# Mutating a nanobody against Decorator protein D

Target, Decorator protein D: MLMTLMASLPNLLAGNFDLGSWEPTQIHSGEADIVTDGEPVGVAFAKYQVIARANAGANAGKLVPWDPAGSDGAELAIGIANEAGVPGTYAPYYCGGVFNPDAIVWPASVTSVAARKAAFARTNIQITTLY

Starting nanobody, numbered sequentially rather than by an antibody scheme: QVQLQESGGGLVQAGGSLRLSCAASGRIDSFFSMGWYRQAPGKERELVATILSDGTIYYADSVRGRFTIARDNAKNTVYLQMNSLNPEDTAVYYCNAIYFGYGTGRLEDYWGQGTQVTVSS

In silico complex, binder last:
């Protein structure tokens, strides 16, 4: 009973834990895999959105939404926003860990499991489907 | 789609106060953030204060304790109460609003035309 409830419940049954509000848990206890310091925000992004760091233009050195069709660093995912960011603020982000891809805000063009995994291939982030 | 109308700027002596208003019209159902940025001559535009839809408020360090931002959700209007003004606060103040674009799936920025604030010594 409890094992079945634990296997099926955490993601679905409590009002605070529906599928759309499931939050990444700390799967890694290592401090090196979680960024606690903020970086400057150039372009707004939502909580749990995949982000990049621009390397040219007005936003050079600043966090922007990841855009796989973009340029100037926007095409290179670096992490996942752990809170919303607005221009002129500093935002922390996850730079490592194992995350549920259903909780992540992806570009509309990135829908396949293969493309989503490939986005983080040069990072310490892994995504996994929970079955 | 969203238009922003700013008001409340002007000339004021050091130590004085001003209240800026910015009213958003058009689409109002996907509000993400509203706030104020400023740009002095020869400088980059910088954040002054902003409110996110979840109630989170940011202030630039240079204005914390002197400026207060508040939003009237019913009127879709953000206010910036600026107290203890000093000459370094002289700038064009721009209202910024960010909305979720249902047609694009992206956050969309909207800017006012700017209102001049001049603080004389």

All structures and binding effects here are computed predictions, and none has been tested experimentally.

## 1. Y58K/Y102R/L107I

In the starting binder, our first parent, CDR2 residue Y58 rests against target V86 and T89. In CDR3, Y102 has no consistent contact, and L107 lies against target A44 and F45. Y58K/Y102R/L107I is predicted to weaken affinity greatly. The mutant has no reliably modeled binding position, so we cannot tell which mutation is responsible.

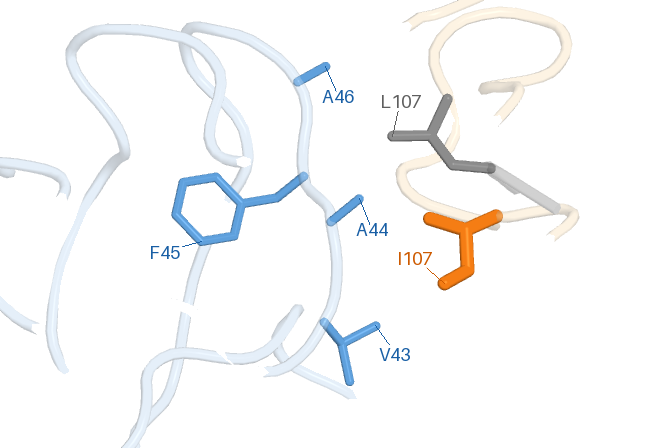
L107I overlaid on the parent's pose near target A44, F45 and A46, with the old side chain gray, the new one orange and target residues blue. The close-ups each come from a single predicted structure, whose polar contacts are dashed; a bond that most other predictions lack is treated as absent in the text.

## 2. Y58K/Y102R/R106F

Y58K and Y102R now accompany a mutation of CDR3 residue R106, which has no consistent contact. This combination presumably makes the binder far superior, and it becomes the parent.

The binder shifts, and F106 settles against target P65, D67 and P107. Binder T104 gains a backbone-to-backbone hydrogen bond with target A108, and the G105 backbone bonds to target Q49. K58 only grazes target V86 and T89, while R102 finds no steady partner. Aromatic rings pack well against prolines, so F106 plausibly anchors the loop, although it is not changed alone here.

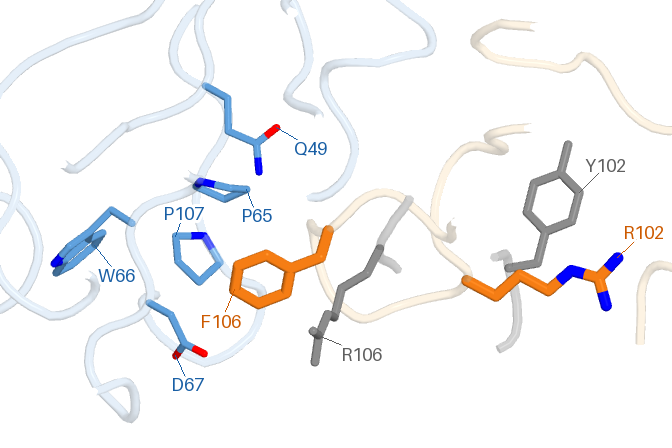
R106F and Y102R, shown with target Q49, P65, W66, D67 and P107.

## 3. G103R

Binder G103, in CDR3, just brushes target A108. G103R is predicted to reduce affinity. The arginine also merely brushes target A108, so contacts do not explain the loss. The loop may benefit from glycine's flexibility here.

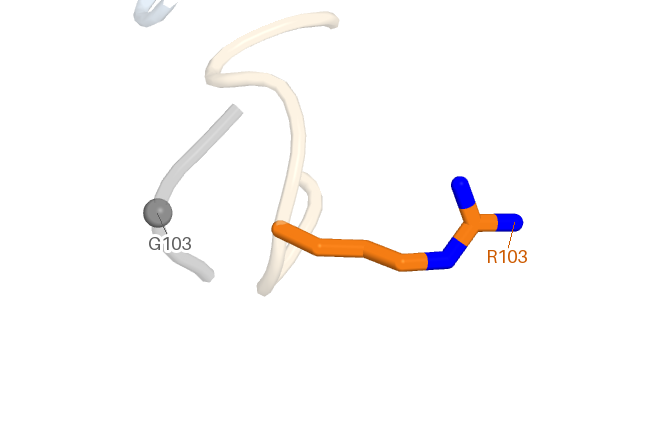
G103R, with no target residue close enough to draw.

## 4. F32R/S33H/L52F

In the binder's CDR1, F32 sits against target A46 and A84, and S33 grazes target V86. CDR2 residue L52 lightly touches target A84 and V86. The F32R/S33H/L52F mutant shows sharply reduced predicted binding, with no dependable placement on the target. Arginine may suit the two alanines poorly, but the larger side chains at 33 and 52 could also interfere.

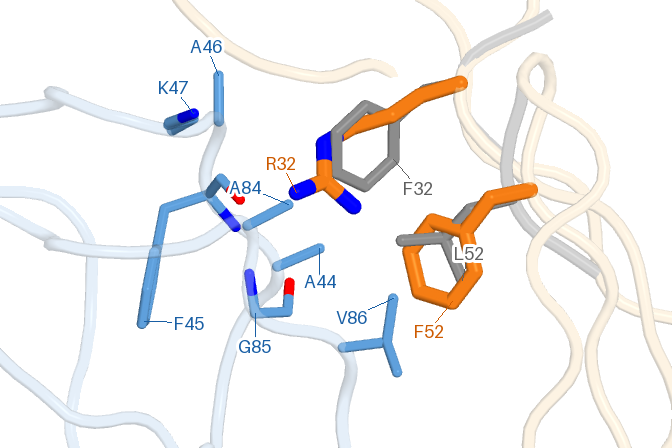
F32R and L52F overlaid on the parent's pose near target A46, A84 and V86.

## 5. L52I/G103T/T104L

Binder L52 and G103 make only glancing contacts, while T104 pairs its backbone with that of target A108. L52I/G103T/T104L is expected to weaken affinity severely, and the model finds no convincing complex. Leucine retains the backbone groups needed for that bond, so a distorted loop is one possibility, but the three effects cannot be separated.

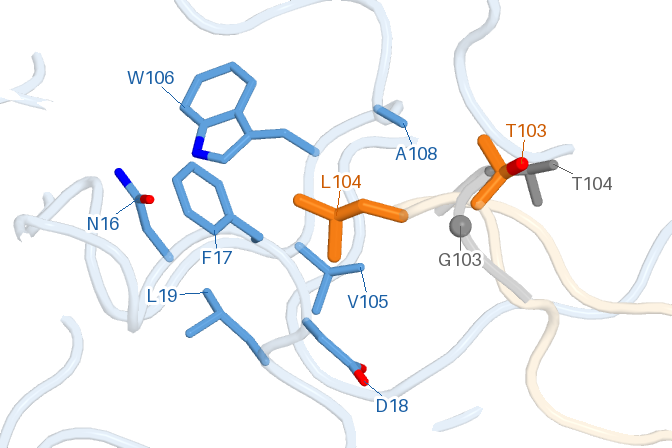
T104L and G103T overlaid on the parent's pose near target N16, F17, V105 and A108.

## 6. G101D/L107A

In CDR3, G101 has no steady partner, and L107 covers target A44 and F45. G101D/L107A presumably leaves binding on par with the parent, which is retained. The binder shifts, A107 only grazes target A44, and D101 makes no lasting contact. Either the leucine's packing is dispensable or the aspartate offsets its loss.

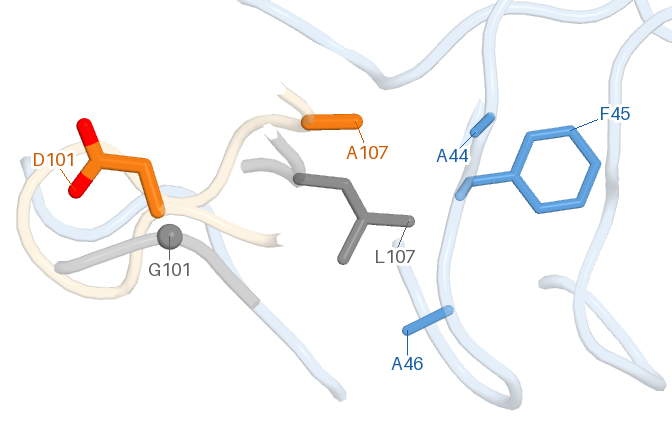
L107A and G101D, shown with target A44, F45 and A46.

## 7. G105N

The backbone of binder G105 hydrogen-bonds to target Q49. G105N is predicted to be strongly affinity-reducing. The asparagine bonds to the backbone of target W106, and the Q49 bond is gone. A short polar side chain may draw this position into a less useful arrangement, so a new hydrogen bond need not be a gain.

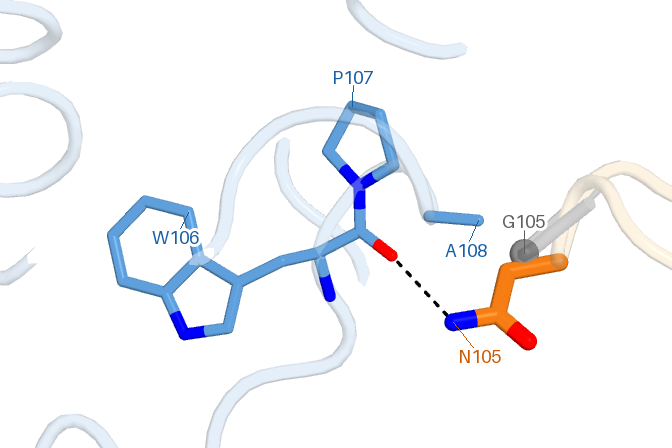
G105N, shown with target W106, P107 and A108.

## 8. K58Y/F100H/T104W

Binder K58 skims target V86 and T89, F100 in CDR3 has no steady contact, and T104 holds the backbone bond to target A108. The K58Y/F100H/T104W mutant shows much poorer predicted binding and cannot be placed reliably. Tryptophan might crowd the backbone pairing, though the restored tyrosine or the histidine could share the blame.

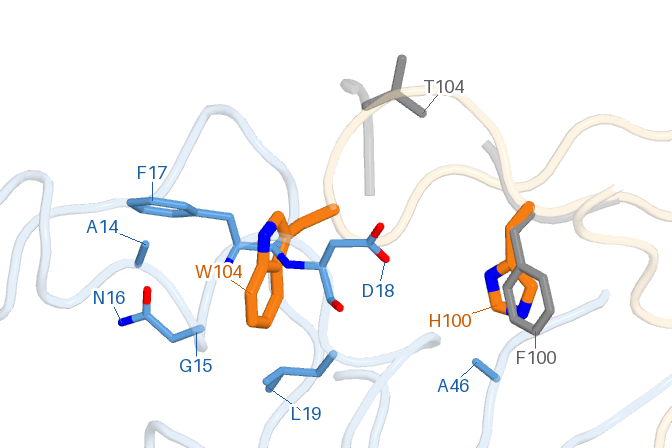
T104W and F100H overlaid on the parent's pose near target N16, F17, D18 and A46.

## 9. F32V/L52N

Binder F32 spans target A46 and A84, with L52 just reaching target A84 and V86. F32V/L52N is predicted to lower affinity greatly, and no trustworthy complex emerges. Valine is shorter than phenylalanine and asparagine more polar than leucine, so either could undermine contact with this nonpolar surface.

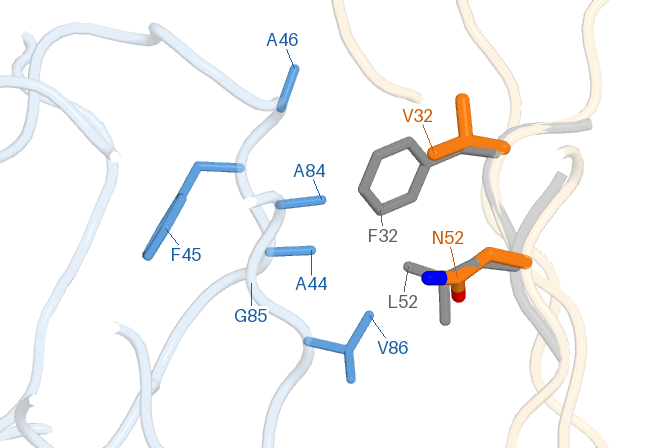
F32V and L52N overlaid on the parent's pose near target A46, A84 and V86.

## 10. K58R/F100H/G105S

Binder K58 touches the target lightly, F100 has no steady partner, and the G105 backbone bonds to target Q49. K58R/F100H/G105S presumably makes the binder inferior to the parent.

The binder moves, with R58 meeting target T89 and S105 trading the Q49 bond for contact with target V105. Binder E44 gains a salt bridge to target K62, I98 reaches target V86, and F106 exchanges target P65 for Q49. Binder F32 loses target A46, and T104 loses its backbone bond. The new contacts apparently fail to repay those losses.

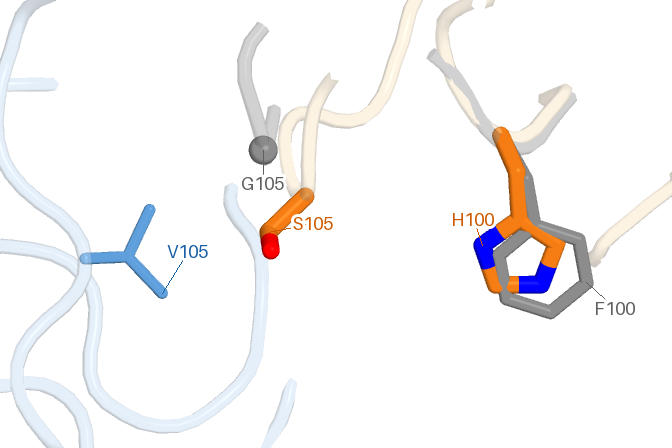
G105S and F100H near target V105, with the parent overlaid on the mutant's pose.

## 11. G101N

Binder G101 lies in CDR3 without a consistent target contact. G101N is predicted to enhance affinity, and this mutant becomes the parent. N101 has no steady contact either, but neighboring F100 now rests against target V105. The benefit is probably indirect, perhaps through the shape of the loop.

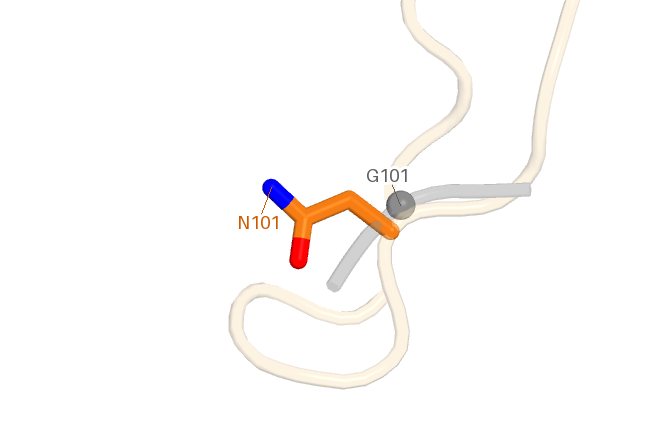
G101N, with no target residue near enough to draw.

## 12. F32N

The ring of binder F32 lies against target A46 and A84. The F32N mutant shows reduced predicted binding. N32 only skims target F45, A46, K47, A84 and G85. As the binder shifts, T50 packs against target V86, and L52 against target E83 and A84. CDR3 loses its bonds to target A108 and Q49 and its contact with target P65. A sizable nonpolar residue at 32 may therefore help keep CDR3 in place as well.

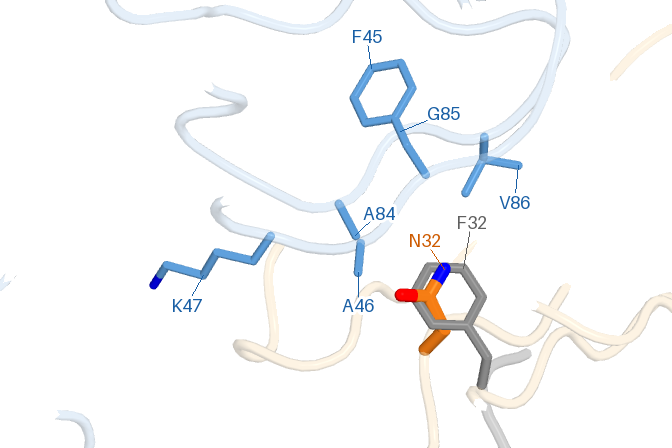
F32N, shown with target F45, A46, K47, A84, G85 and V86.

## 13. G105M/E108D

In CDR3, G105 bonds through its backbone to target Q49, and E108 has no steady partner. G105M/E108D is predicted to improve affinity, and it becomes the parent.

M105 keeps the Q49 bond and adds packing against target P107 and A108. D108 makes no steady contact, and as the binder shifts, F100 leaves target V105. Methionine's flexible, nonpolar chain plausibly covers surface that glycine leaves bare, although E108D may also contribute. Position 105 evidently has room for a side chain.

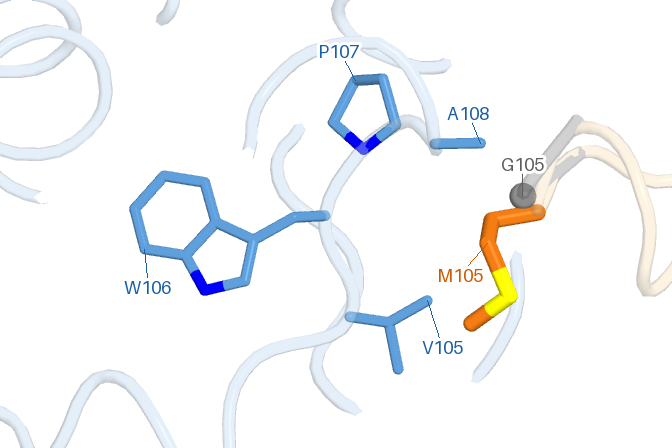
G105M, shown with target V105, W106, P107 and A108.

## 14. F106N

Binder F106 lies against target P65, D67 and P107. F106N presumably leaves the binder far inferior to the parent. N106 finds no steady contact, the binder shifts, and both T104 and M105 lose their backbone bonds. Binder K58 gains packing on target T89. This single mutation supports the idea that the ring anchors the neighboring stretch of CDR3.

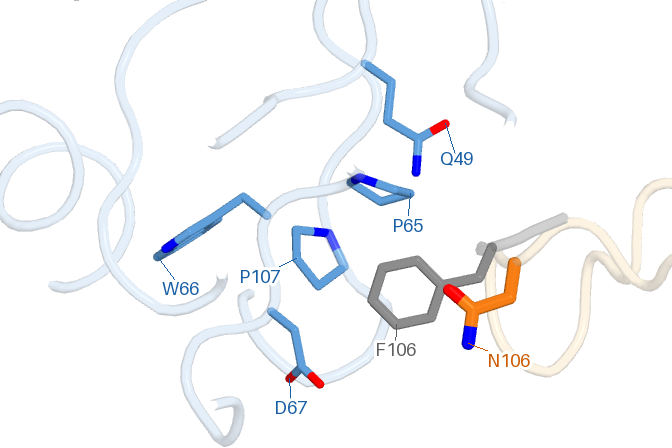
F106N, shown with target Q49, P65, W66, D67 and P107.

## 15. T50F/F100D/T104V

Binder T50, in CDR2, grazes target V86, F100 has no steady contact, and T104 pairs with the backbone of target A108. T50F/F100D/T104V is predicted to be strongly affinity-reducing.

F50 packs against target V86 and T89, D100 has no steady partner, and V104 touches target V105 in place of the A108 bond. The binder shifts, and F106 loses target P107. Extra CDR2 packing seems a poor exchange for a loosened CDR3, whichever mutation causes it.

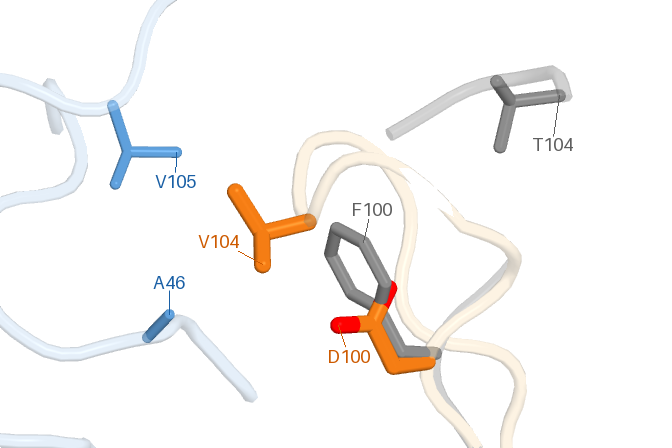
T104V and F100D near target A46 and V105, with the parent overlaid on the mutant's pose.

## 16. S33E/K58I/M105F

Binder S33 and K58 both skim target V86, with K58 also brushing target T89. Binder M105 bonds to target Q49 and covers target P107 and A108. The S33E/K58I/M105F mutant shows greatly reduced predicted binding and has no reliable placement. A rigid ring may fit less well than methionine, or a charge beside target V86 may be costly, but neither is tested alone.

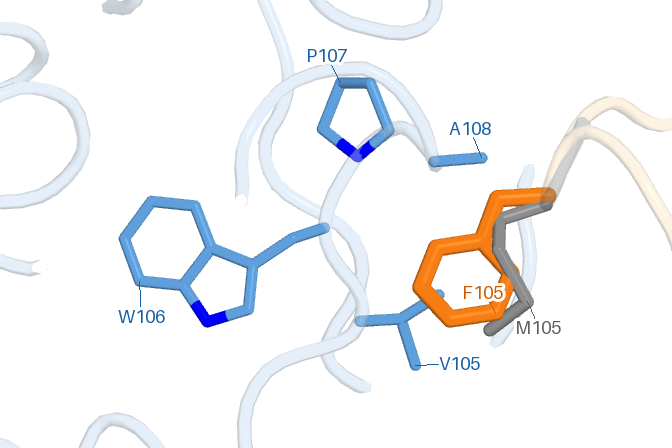
M105F overlaid on the parent's pose near target V105, W106, P107 and A108.

## 17. F32M

Binder F32 again starts against target A46 and A84. F32M is predicted to leave affinity about as it is, and the parent is kept. M32 lightly touches target A44, F45, A84, G85 and V86. Binder F100 gains target A46 and V105, and K58 gains target T89. These contacts may compensate for the ring, and the contrast with F32N suggests that nonpolar bulk matters more than aromaticity.

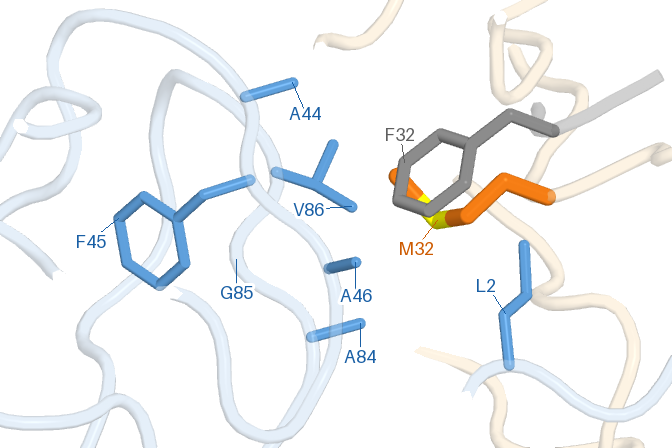
F32M, shown with target A44, F45, A46, A84, G85 and V86.

## 18. F32Y/L52I/L107F

Binder F32 contacts target A46 and A84, L52 grazes target A84, and L107 lies against target A44 and F45. F32Y/L52I/L107F presumably makes binding inferior to the parent's. The binder shifts, Y32 keeps only target A84, I52 brushes target V86, and F107 extends its packing to target A46. The larger residues may compete for space around A46, but no single cause is isolated.

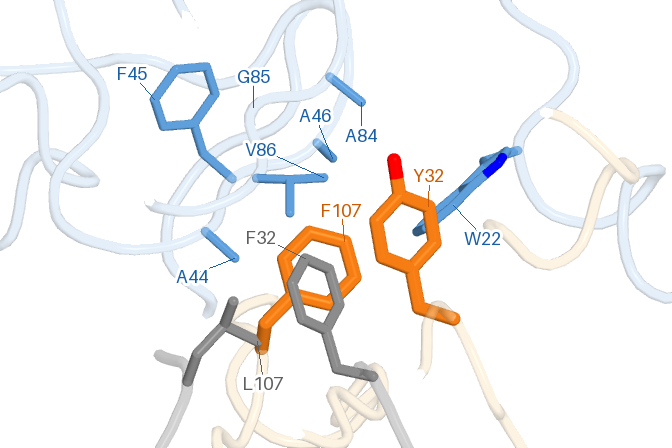
L107F and F32Y, shown with target A44, F45, A46 and A84.

## The resulting design

The best design is mutant 13, which carries Y58K/G101N/Y102R/G105M/R106F/E108D. It is predicted to bind far better than the starting nanobody, with a confidently modeled interface.

Final sequence: QVQLQESGGGLVQAGGSLRLSCAASGRIDSFFSMGWYRQAPGKERELVATILSDGTIKYADSVRGRFTIARDNAKNTVYLQMNSLNPEDTAVYYCNAIYFNRGTMFLDDYWGQGTQVTVSS

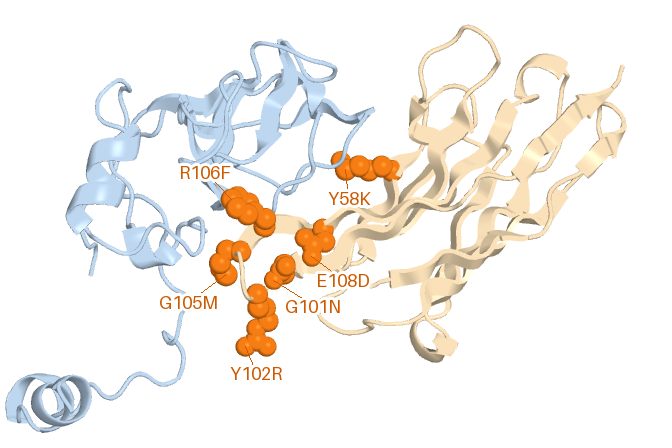
The final complex, with the target pale blue, the binder pale orange and side chains that differ from the start as orange spheres.

## What this target wants from a binder

The predictions favor a CDR3 held by both nonpolar packing and backbone hydrogen bonds. The clearest preference is for phenylalanine at binder 106, against target P65, D67 and P107. Beside it, flexible methionine at 105 covers target P107 and A108 while its backbone bonds to target Q49. Threonine at 104 pairs with the backbone of target A108. Every mutant replacing it fares much worse, though always with other mutations present.

Around target A46 and A84, the models favor phenylalanine or methionine at binder 32. Binder I98 meets target A44, and L107 meets target A44 and F45, although alanine at 107 is tolerated alongside G101D. Framework Y37 packs against target P87 and bonds to its backbone. Neither Y37 nor I98 is varied, so their preferences are unknown. Asparagine at binder 101 is favored over glycine despite making no steady contact.

The predictions argue against asparagine at binder 32, 105 or 106, and against arginine at 103. They also disfavor combinations that add contacts elsewhere while giving up CDR3's backbone bonds to target Q49 or A108.